Substitutions in a minibinder modeled against UPF0235 protein A3B57_03690

The binder covered a surface of beta strands and an adjoining loop on UPF0235 protein A3B57_03690, from the Patescibacteria group. Aliphatic side chains lay there among lysines, an arginine and a few polar groups. All structures and effects on binding described here were computational predictions, and none was measured.

Target sequence: MKRILVHTIPNSRSNEIKALSDTIYKIKITAPPVEGLANQALIRLLAKYFKVHKSQIMVIKGLTSDKKIVEIDTL

Starting binder sequence: MEEEYKRLARRYKRAFRRWKKSSGGEAEKYLDELFSLAVDMLITIHELAGRPLEHEEEIVEIILSMGSADGLEKLAELLEKEFERAVQ

Structure prediction before any mutation:
């Protein structure tokens, strides 16, 4: 299990993941800041980035906030 | 970026004092504010420094487990130390 700190920036021109460190990510998302849509897009982007299935990723804090804790099952 | 950090730090200090005096749903509100401020402060320091931070692991652990006065006070202290290193 790995937990990361994420700052999401919705309504961006393109999807972009910037790793500030192994645990801190700044993520631009094209999806609007509508609850659920941005989170779903975030999960898809992280799944691709970490090469895991979407079911291995969960937003455990900040579901309605642009600052989130995301848990990734890396097993 | 220095001025942005200083504004965030003042807000953190204020929210922490209010959190200490609060209970129930009010305390949860201030904890959410403290979490958001801490993440913003940490990101701001990272962007200012442009290099790995010395105390990042401890800072992140406190942020991931937020909920104690000692932890929240230590977090502010560590962030301030990292800020000072970043602006040297």
């Amino acid at each position: 299990m790995k937990r990361i700190l994420v700052h999401t920036i919705p309504n961006s021109r393109s999807n972009e993941i910037k790793a500030l460190s192994d645990t801190i990510y700044k993520i631009k998302i094209t999806a609007p800041p509508v609850e659920g849509l941005a989170n779903q897009a975030l999960i898809r982007l992280l799944a691709k980035y970490f090469k895991v299935h979407k079911s291995q990723i969960m937003v455990i804090k900040g579901l309605t906030s642009d600052k989130k804790i995301v848990e990734i099952d890396t097993l | 970026m220095e001025e942005e950090y200083k504004r965030l730090a003042r807000r953190y200090k204020r929210a922490f004092r209010r959190w200490k005096k609060s209970s129930g749903g009010e305390a949860e509100k201030y904890l959410d504010e403290l979490f958001s401020l801490a993440v913003d402060m940490l990101i701001t320091i990272h962007e200012l420094a442009g290099r790995p931070l010395e105390h990042e692991e401890e800072i992140v652990e406190i942020i991931l487990s937020m909920g104690s006065a000692d932890g929240l006070e230590k977090l502010a202290e560590l962030l301030e130390k990292e800020f000072e290193r970043a602006v040297q």

The 88-residue minibinder met this surface with its second helix (contact residues from D32 to E47) and its third (E56 to L64). Each mutant was built on the best design so far, called the incumbent, and compared with it. Residues belong to the binder unless identified as the target's.

The first mutant combined F35->M and E56->Q. F35 had rested against target K61, K67, K68 and I69, while E56 had hydrogen-bonded to target S21 and T23 and touched target I24. According to the structural model, the pair greatly decreased binding, and the starting design remained the incumbent. M35 touched target L63 in place of the ring's partners, and Q56 lost the bond to target T23. A flexible methionine may have been a poor replacement for a flat ring, though either substitution could have contributed.

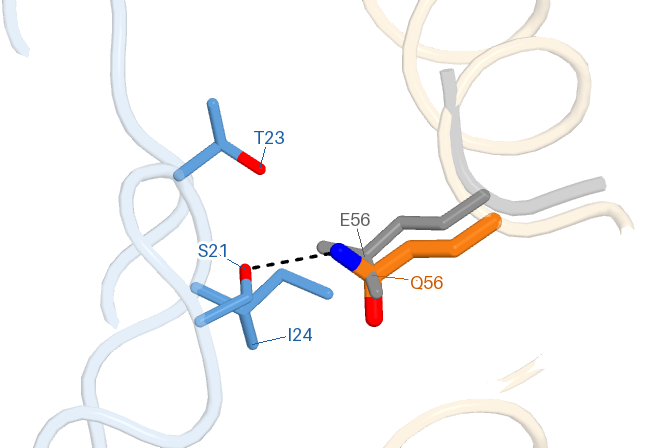
E56->Q beside target S21, T23 and I24, with the old side chain gray, the new one orange and target residues blue. In every panel, a dashed line is a polar contact in that particular model; only those that persist from model to model count as bonds in the text.

F35->K replaced the same ring and came with I63->P, at a residue that had touched target L5. In this model, the mutant appeared far worse at binding and was dropped. Neither new residue could be placed reliably. Lysine would bring positive charge toward the target's lysines, and proline tends to break a helix, so both were plausible causes.

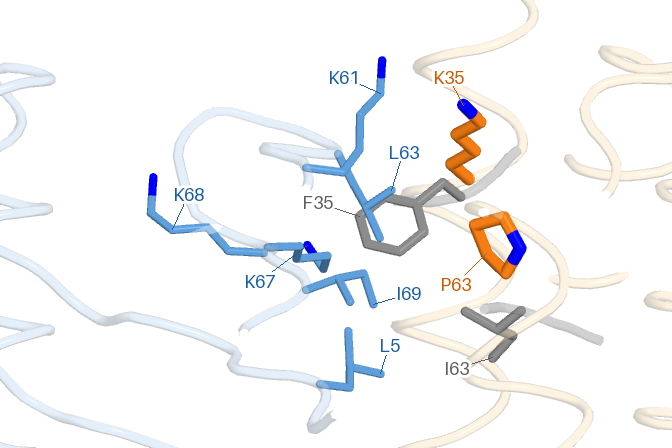
F35->K and I63->P with target L5, K61, L63, K67, K68 and I69.

K6->R altered a first-helix residue with no lasting target contact, and L64->R altered one lying against target R3 and I69. When these were modeled, the complex was destabilized, and the incumbent stood. R6 stayed out of the interface. R64 kept the leucine's partners but placed a positive charge near target R3, and the salt bridge from D32 to target K61 disappeared. Repulsion between the arginines was a likely explanation.

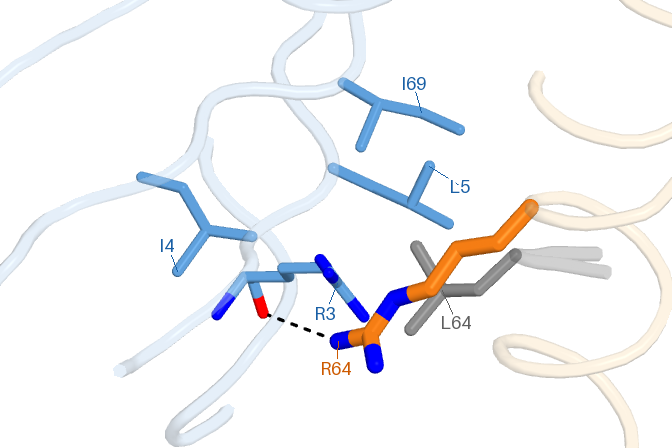
L64->R with target R3, I4, L5 and I69.

F35->G removed the ring from target I69 and the neighboring lysines, while E47->K reversed the charge of a residue salt-bridged to target K26. The structural model predicted a large decrease in binding, and the mutant was set aside. G35 only grazed target L63, and K47 had no stable partner. A new contact between S36 and target T64 apparently could not offset the loss of both a nonpolar surface and a charge pair.

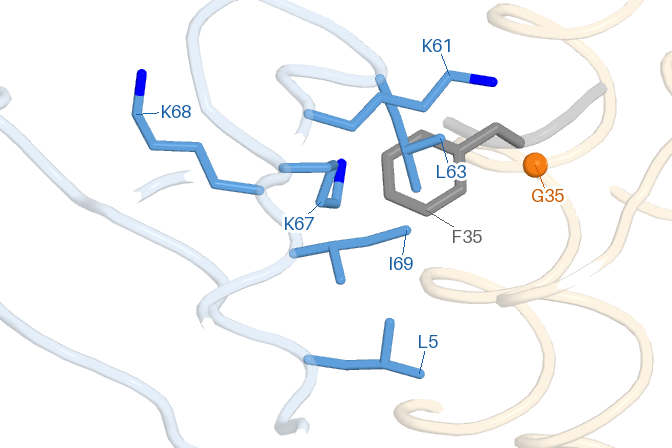
F35->G with target L5, K61, L63, K67, K68 and I69.

I43->V shortened a side chain touching target H7 and L20, and L64->M replaced the leucine against target R3 and I69. In this model, the pair appeared to leave the binder better at binding, and the mutant became the incumbent. V43 retained only target L20, whereas M64 added target I4 and L5 to the leucine's contacts. The unbranched methionine may have fitted more closely along the strand, although its effect was not separated from the valine's.

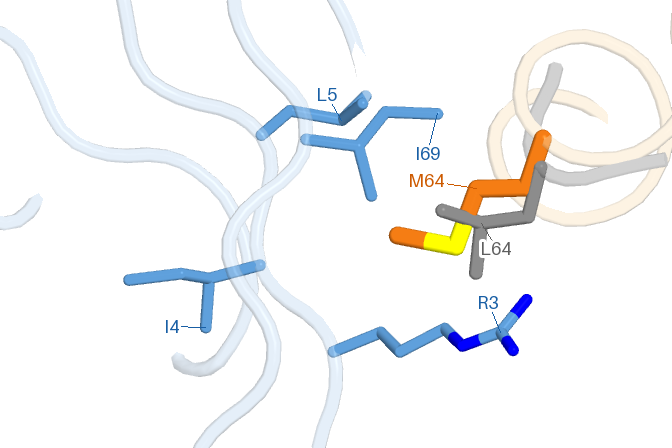
L64->M with target R3, I4, L5 and I69.

F35->Y added a hydroxyl to the ring beside target I69 and the lysines, and L42->K replaced a leucine touching target I24. The modeled complex was strongly destabilized, so the design carrying V43 and M64 was retained. The positions of the new residues were uncertain. Both brought polar groups to nonpolar contacts, where shedding water would probably be costly.

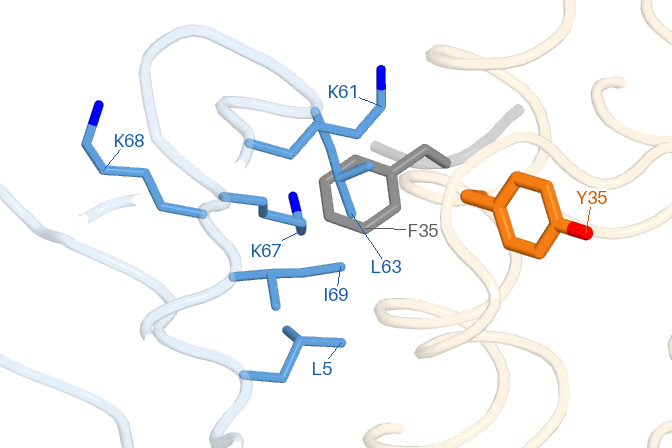
F35->Y with target L5, K61, L63, K67, K68 and I69.

E56->L was paired with M64->F. E56 had engaged target S21, T23 and I24, and M64 had covered target R3, I4, L5 and I69. According to the structural model, binding decreased, and neither substitution was kept. F64 preserved the methionine's partners, but L56 merely brushed the glutamate's, and V60 lost contact with target L5 and I24. Leucine cannot hydrogen-bond to the loop's hydroxyls, which may have loosened the third helix, as might the bulk of the new ring.

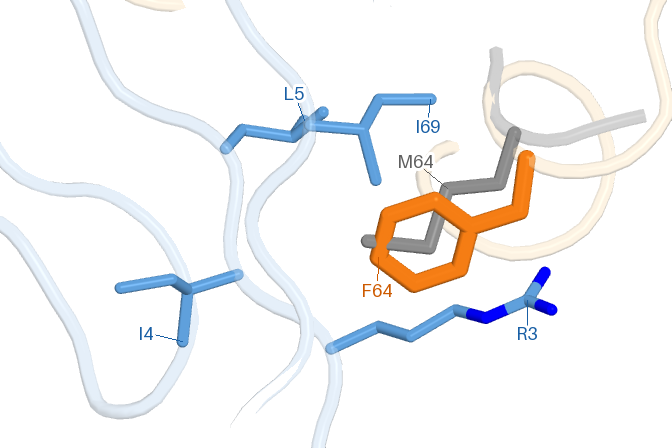
M64->F with target R3, I4, L5 and I69.

F35->Y was next combined with H46->Y. In the incumbent, F35 held its place by target K61, K67, K68 and I69, and H46 touched target L20. In this model, the mutant appeared much worse at binding and was not adopted. Y46 reached target I24 as well as L20, but Y35 exchanged the phenylalanine's partners for target L63. The shift suggested that even an added hydroxyl disturbed the fit at position 35.

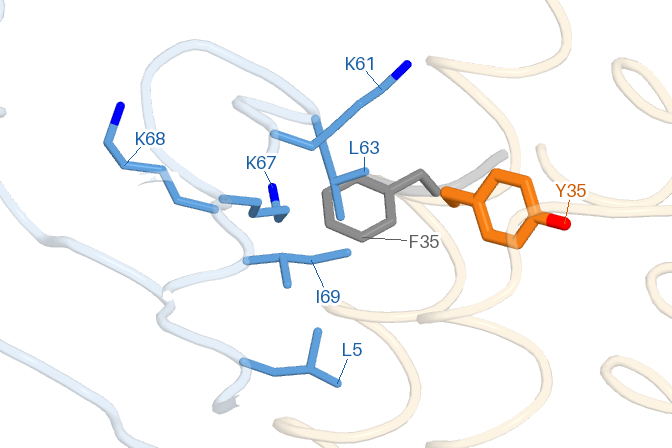
F35->Y shown with target L5, K61, L63, K67, K68 and I69.

V43->L enlarged the residue against target L20, and M64->L restored the original residue where methionine had spanned target R3, I4, L5 and I69. When the pair was modeled, the complex was markedly destabilized, leaving the incumbent in place. L43 touched target H7 instead of L20, and L64 no longer reached target I4 or L5. F35 also lost target K68, and E56 its bond to target T23. Beyond giving up the methionine's reach, the mutant may have suffered because leucine branches farther from the backbone than valine or isoleucine.

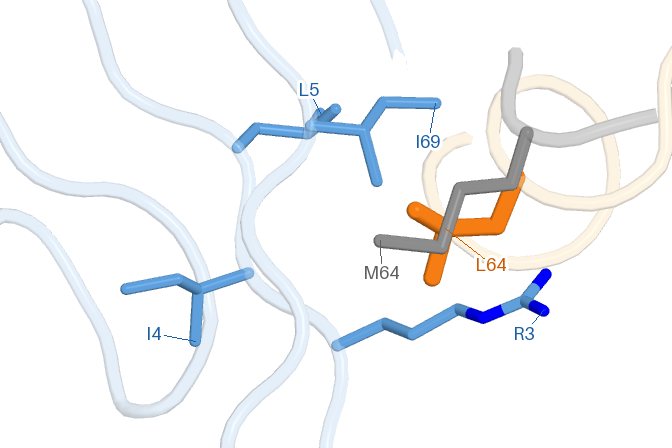
M64->L with target R3, I4, L5 and I69.

F35->D and H46->D put carboxylates where rings had met the target's lysines and I69, and its L20, respectively. The structural model indicated a large fall in binding, and both were discarded. It gave no dependable placement for either aspartate. Although negative charge might seem suited to a basic surface, short charged side chains probably could not replace the rings' packing.

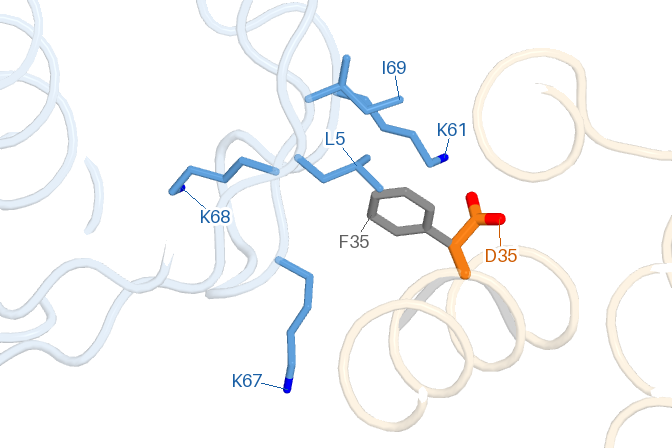
F35->D, laid onto the earlier design's pose, with target L5, K61, K67, K68 and I69.

V39->F replaced a valine against target K67, and M64->F again replaced the methionine along target R3, I4, L5 and I69. In this model, the binder appeared worse at binding, and the incumbent was unchanged. F39 additionally reached target L5, V6 and H7, F64 added target T23, and S36 formed a hydrogen bond to target K67. However, F35 lost target K68, E56 lost its bond to target T23, and V60 moved from target I24 to T23. The larger rings may have gained their contacts by displacing their neighbors.

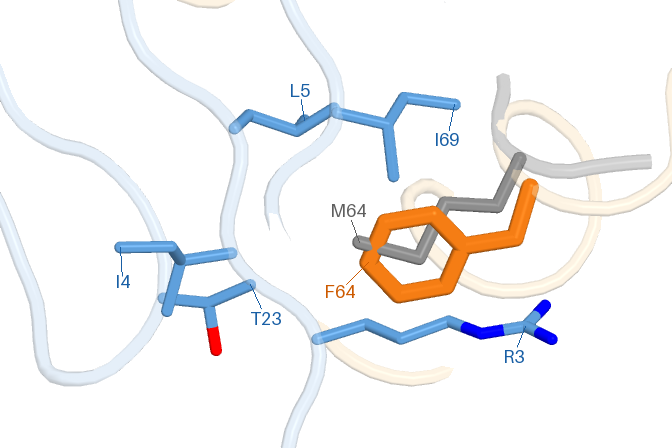
M64->F with target R3, I4, L5, T23 and I69.

F35->L exchanged the ring by target I69 and the lysines for an aliphatic group, while V60->E replaced a valine against target L5 and I24. In the resulting model, the complex was greatly destabilized, and the mutant was rejected. L35 touched only target L63. E60 left target L5 and hydrogen-bonded to target S21 and T23, while E56 lost target T23 and I24. V39 gained target L5 and M66 gained target K61. The glutamates seemed to compete for the loop, and hydrophobicity alone did not appear to preserve the contacts at position 35.

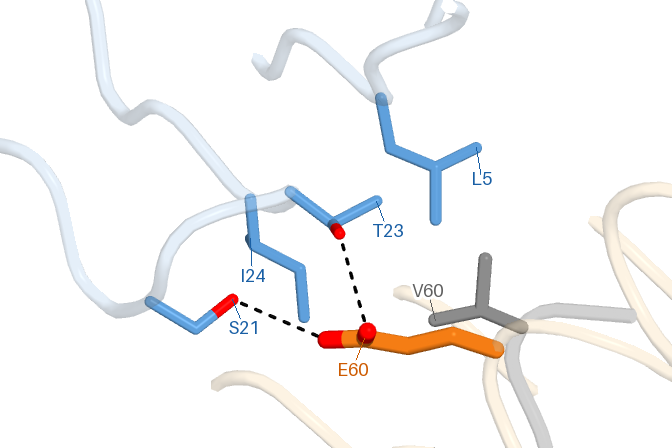
V60->E with target L5, S21, T23 and I24.

E47->V removed a carboxylate that in the incumbent bridged target K18 and K26, and V60->I enlarged the residue against target L5 and I24. According to the structural model, binding decreased sharply, and the pair was not carried forward. V47 made no persistent contact. I60 added target T23, whose hydrogen bond with E56 disappeared. Loss of the salt bridges was a likely cause, perhaps compounded by crowding at the loop.

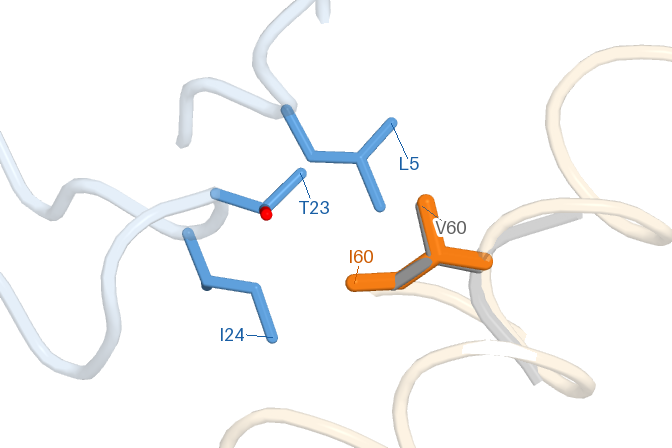
V60->I with target L5, T23 and I24.

F35->Q was tested with V43->M, replacing the ring against target K61, K67, K68 and I69 and the valine against target L20. In this model, the binder appeared far poorer at binding, and the incumbent was kept. Q35 hydrogen-bonded to target K61 but lacked the ring's packing. M43 spread across target H7, L20 and I24, while V60 lost target I24. Neither the polar bond nor the longer side chain seemed to repay the contacts given up.

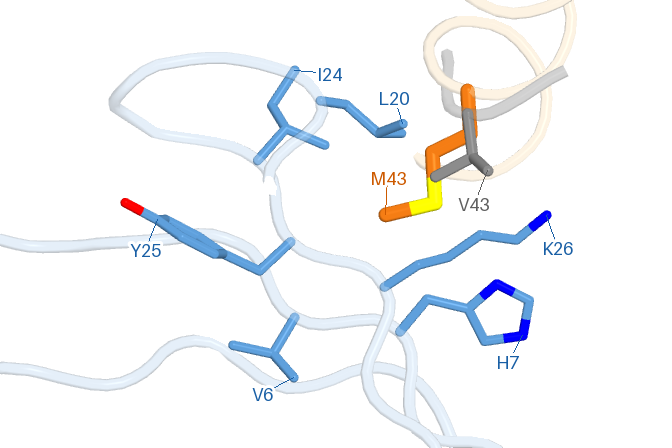
V43->M with target V6, H7, L20, I24, Y25 and K26.

S36->V and D40->Y both lay near target K67, which S36 had only skimmed and D40 had contacted and held in a salt bridge. When they were modeled, the complex was destabilized, and neither was retained. V36 rested against target K67, Y40 touched target H7 and K67, and E47 gained packing with target K26. The added contact may not have compensated for the missing salt bridge, and valine is also a weak helix former.

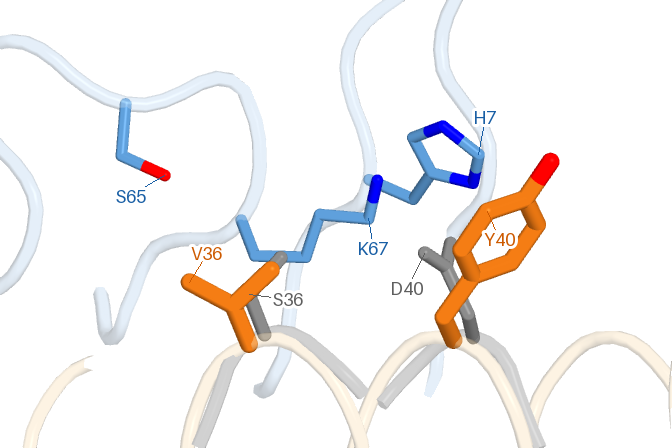
D40->Y and S36->V with target H7, S65 and K67.

S36->A and D40->E changed the same serine and aspartate beside target K67. According to the structural model, this pair increased binding, and the mutant became the incumbent, retaining V43 and M64. A36 lay against target K67, while E40 preserved the salt bridge and extended to target H7. Added packing without loss of charge was a plausible explanation, and both new residues favor helices more than the old ones. Their separate contributions were unresolved.

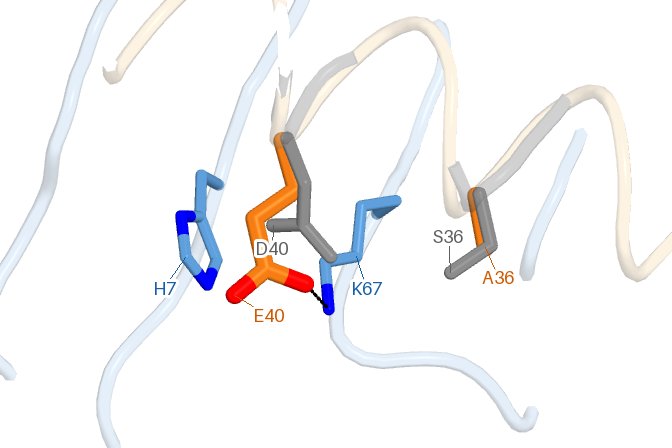
D40->E and S36->A with target H7 and K67.

A38->G in the second helix and L72->V in the fourth shortened residues with no consistent target contact. In this model, the binder appeared no better or worse at binding, so the incumbent with A36 and E40 stood. Both new residues also stayed clear of the target, which probably explained the tolerance.

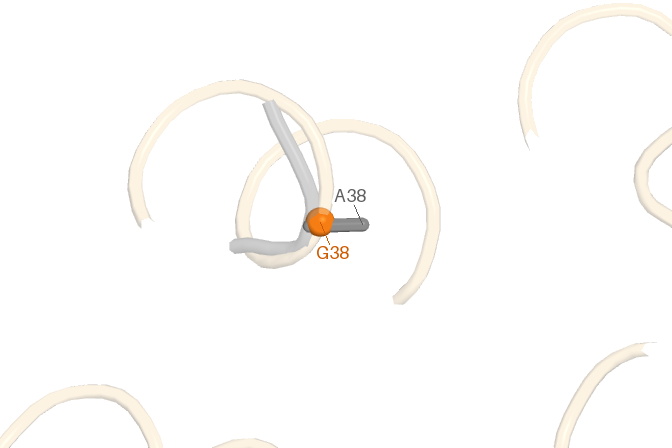
A38->G, with no target residue close enough to be drawn.

V39->L enlarged the residue against target K67, and I45->V trimmed one outside the interface. When these were modeled, the complex was essentially unaffected, and they were not adopted. L39 added target L5, V45 remained out of contact, and H46 gained a hydrogen bond to the backbone of target L20. The contacts did not explain why these gains brought no predicted benefit.

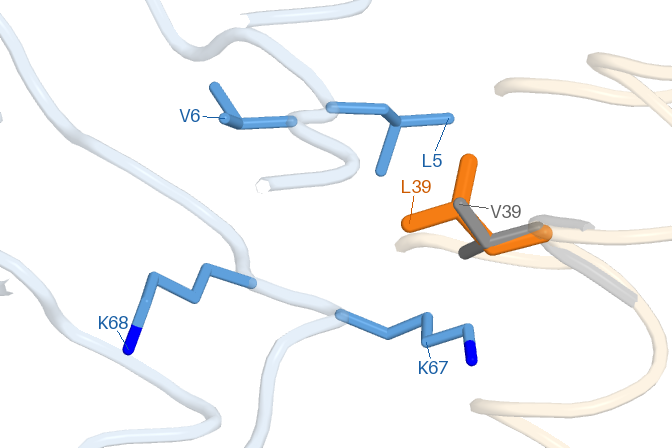
V39->L with target L5, V6, K67 and K68.

D32->W replaced the aspartate salt-bridged to target K61, and F35->E replaced the ring against target K61, K67, K68 and I69. According to the structural model, binding fell greatly, and the incumbent was retained. Neither residue had a trustworthy modeled position. In effect, the acidic and aromatic groups had traded places, and the result suggested that the target needed each in its original location.

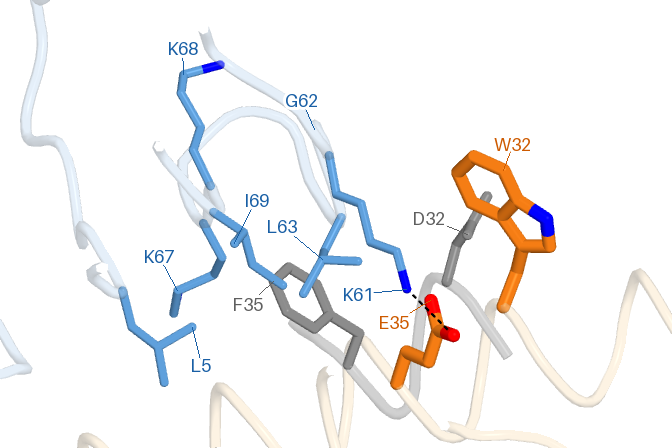
F35->E and D32->W with target L5, K61, G62, L63, K67, K68 and I69.

The best design overall carried S36->A, D40->E, I43->V and L64->M. It was predicted to bind far better than the starting design, and its interface was modeled with confidence.

Final binder sequence: MEEEYKRLARRYKRAFRRWKKSSGGEAEKYLDELFALAVEMLVTIHELAGRPLEHEEEIVEIIMSMGSADGLEKLAELLEKEFERAVQ

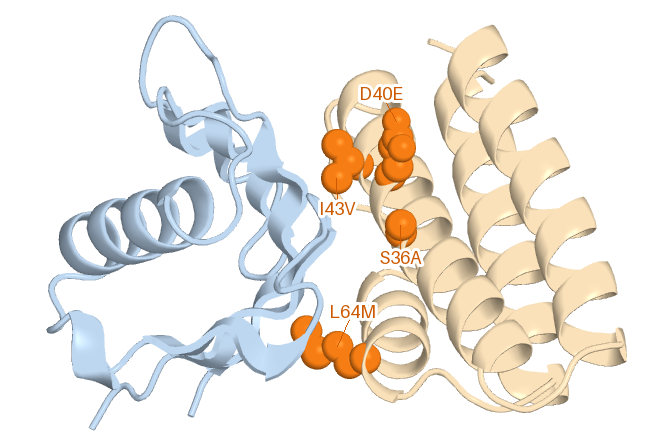
The final complex, with the target pale blue, the binder pale orange and the side chains that differ from the start as orange spheres.

The predictions favored a binder with closely fitted nonpolar side chains and acidic partners for the target's lysines. The most consistent preference was for phenylalanine at position 35, against target I69 and the side chains of target K61, K67 and K68. Every mutant replacing it was predicted to bind far worse, although each also carried another substitution. Methionine was favored at position 64, along target R3 to L5 and I69, with a small beta-branched valine at 43 against target L20 and alanine at 36 beside target K67. L42, H46, V60 and I63 completed the cover over target L5, L20 and I24, and position 39 tolerated valine or leucine.

Among polar contacts, the favored arrangement had D32 facing target K61, glutamate at 40 facing target K67, E47 bridging target K18 and K26, and E56 hydrogen-bonding to the loop at target S21. The predictions argued against removing these carboxylates, placing positive charge near target R3 or the lysines, and putting charged residues or proline at the nonpolar contacts. They also discouraged rings at 39 and 64 and larger residues at 43 and 60, where new contacts came with the loss of existing ones.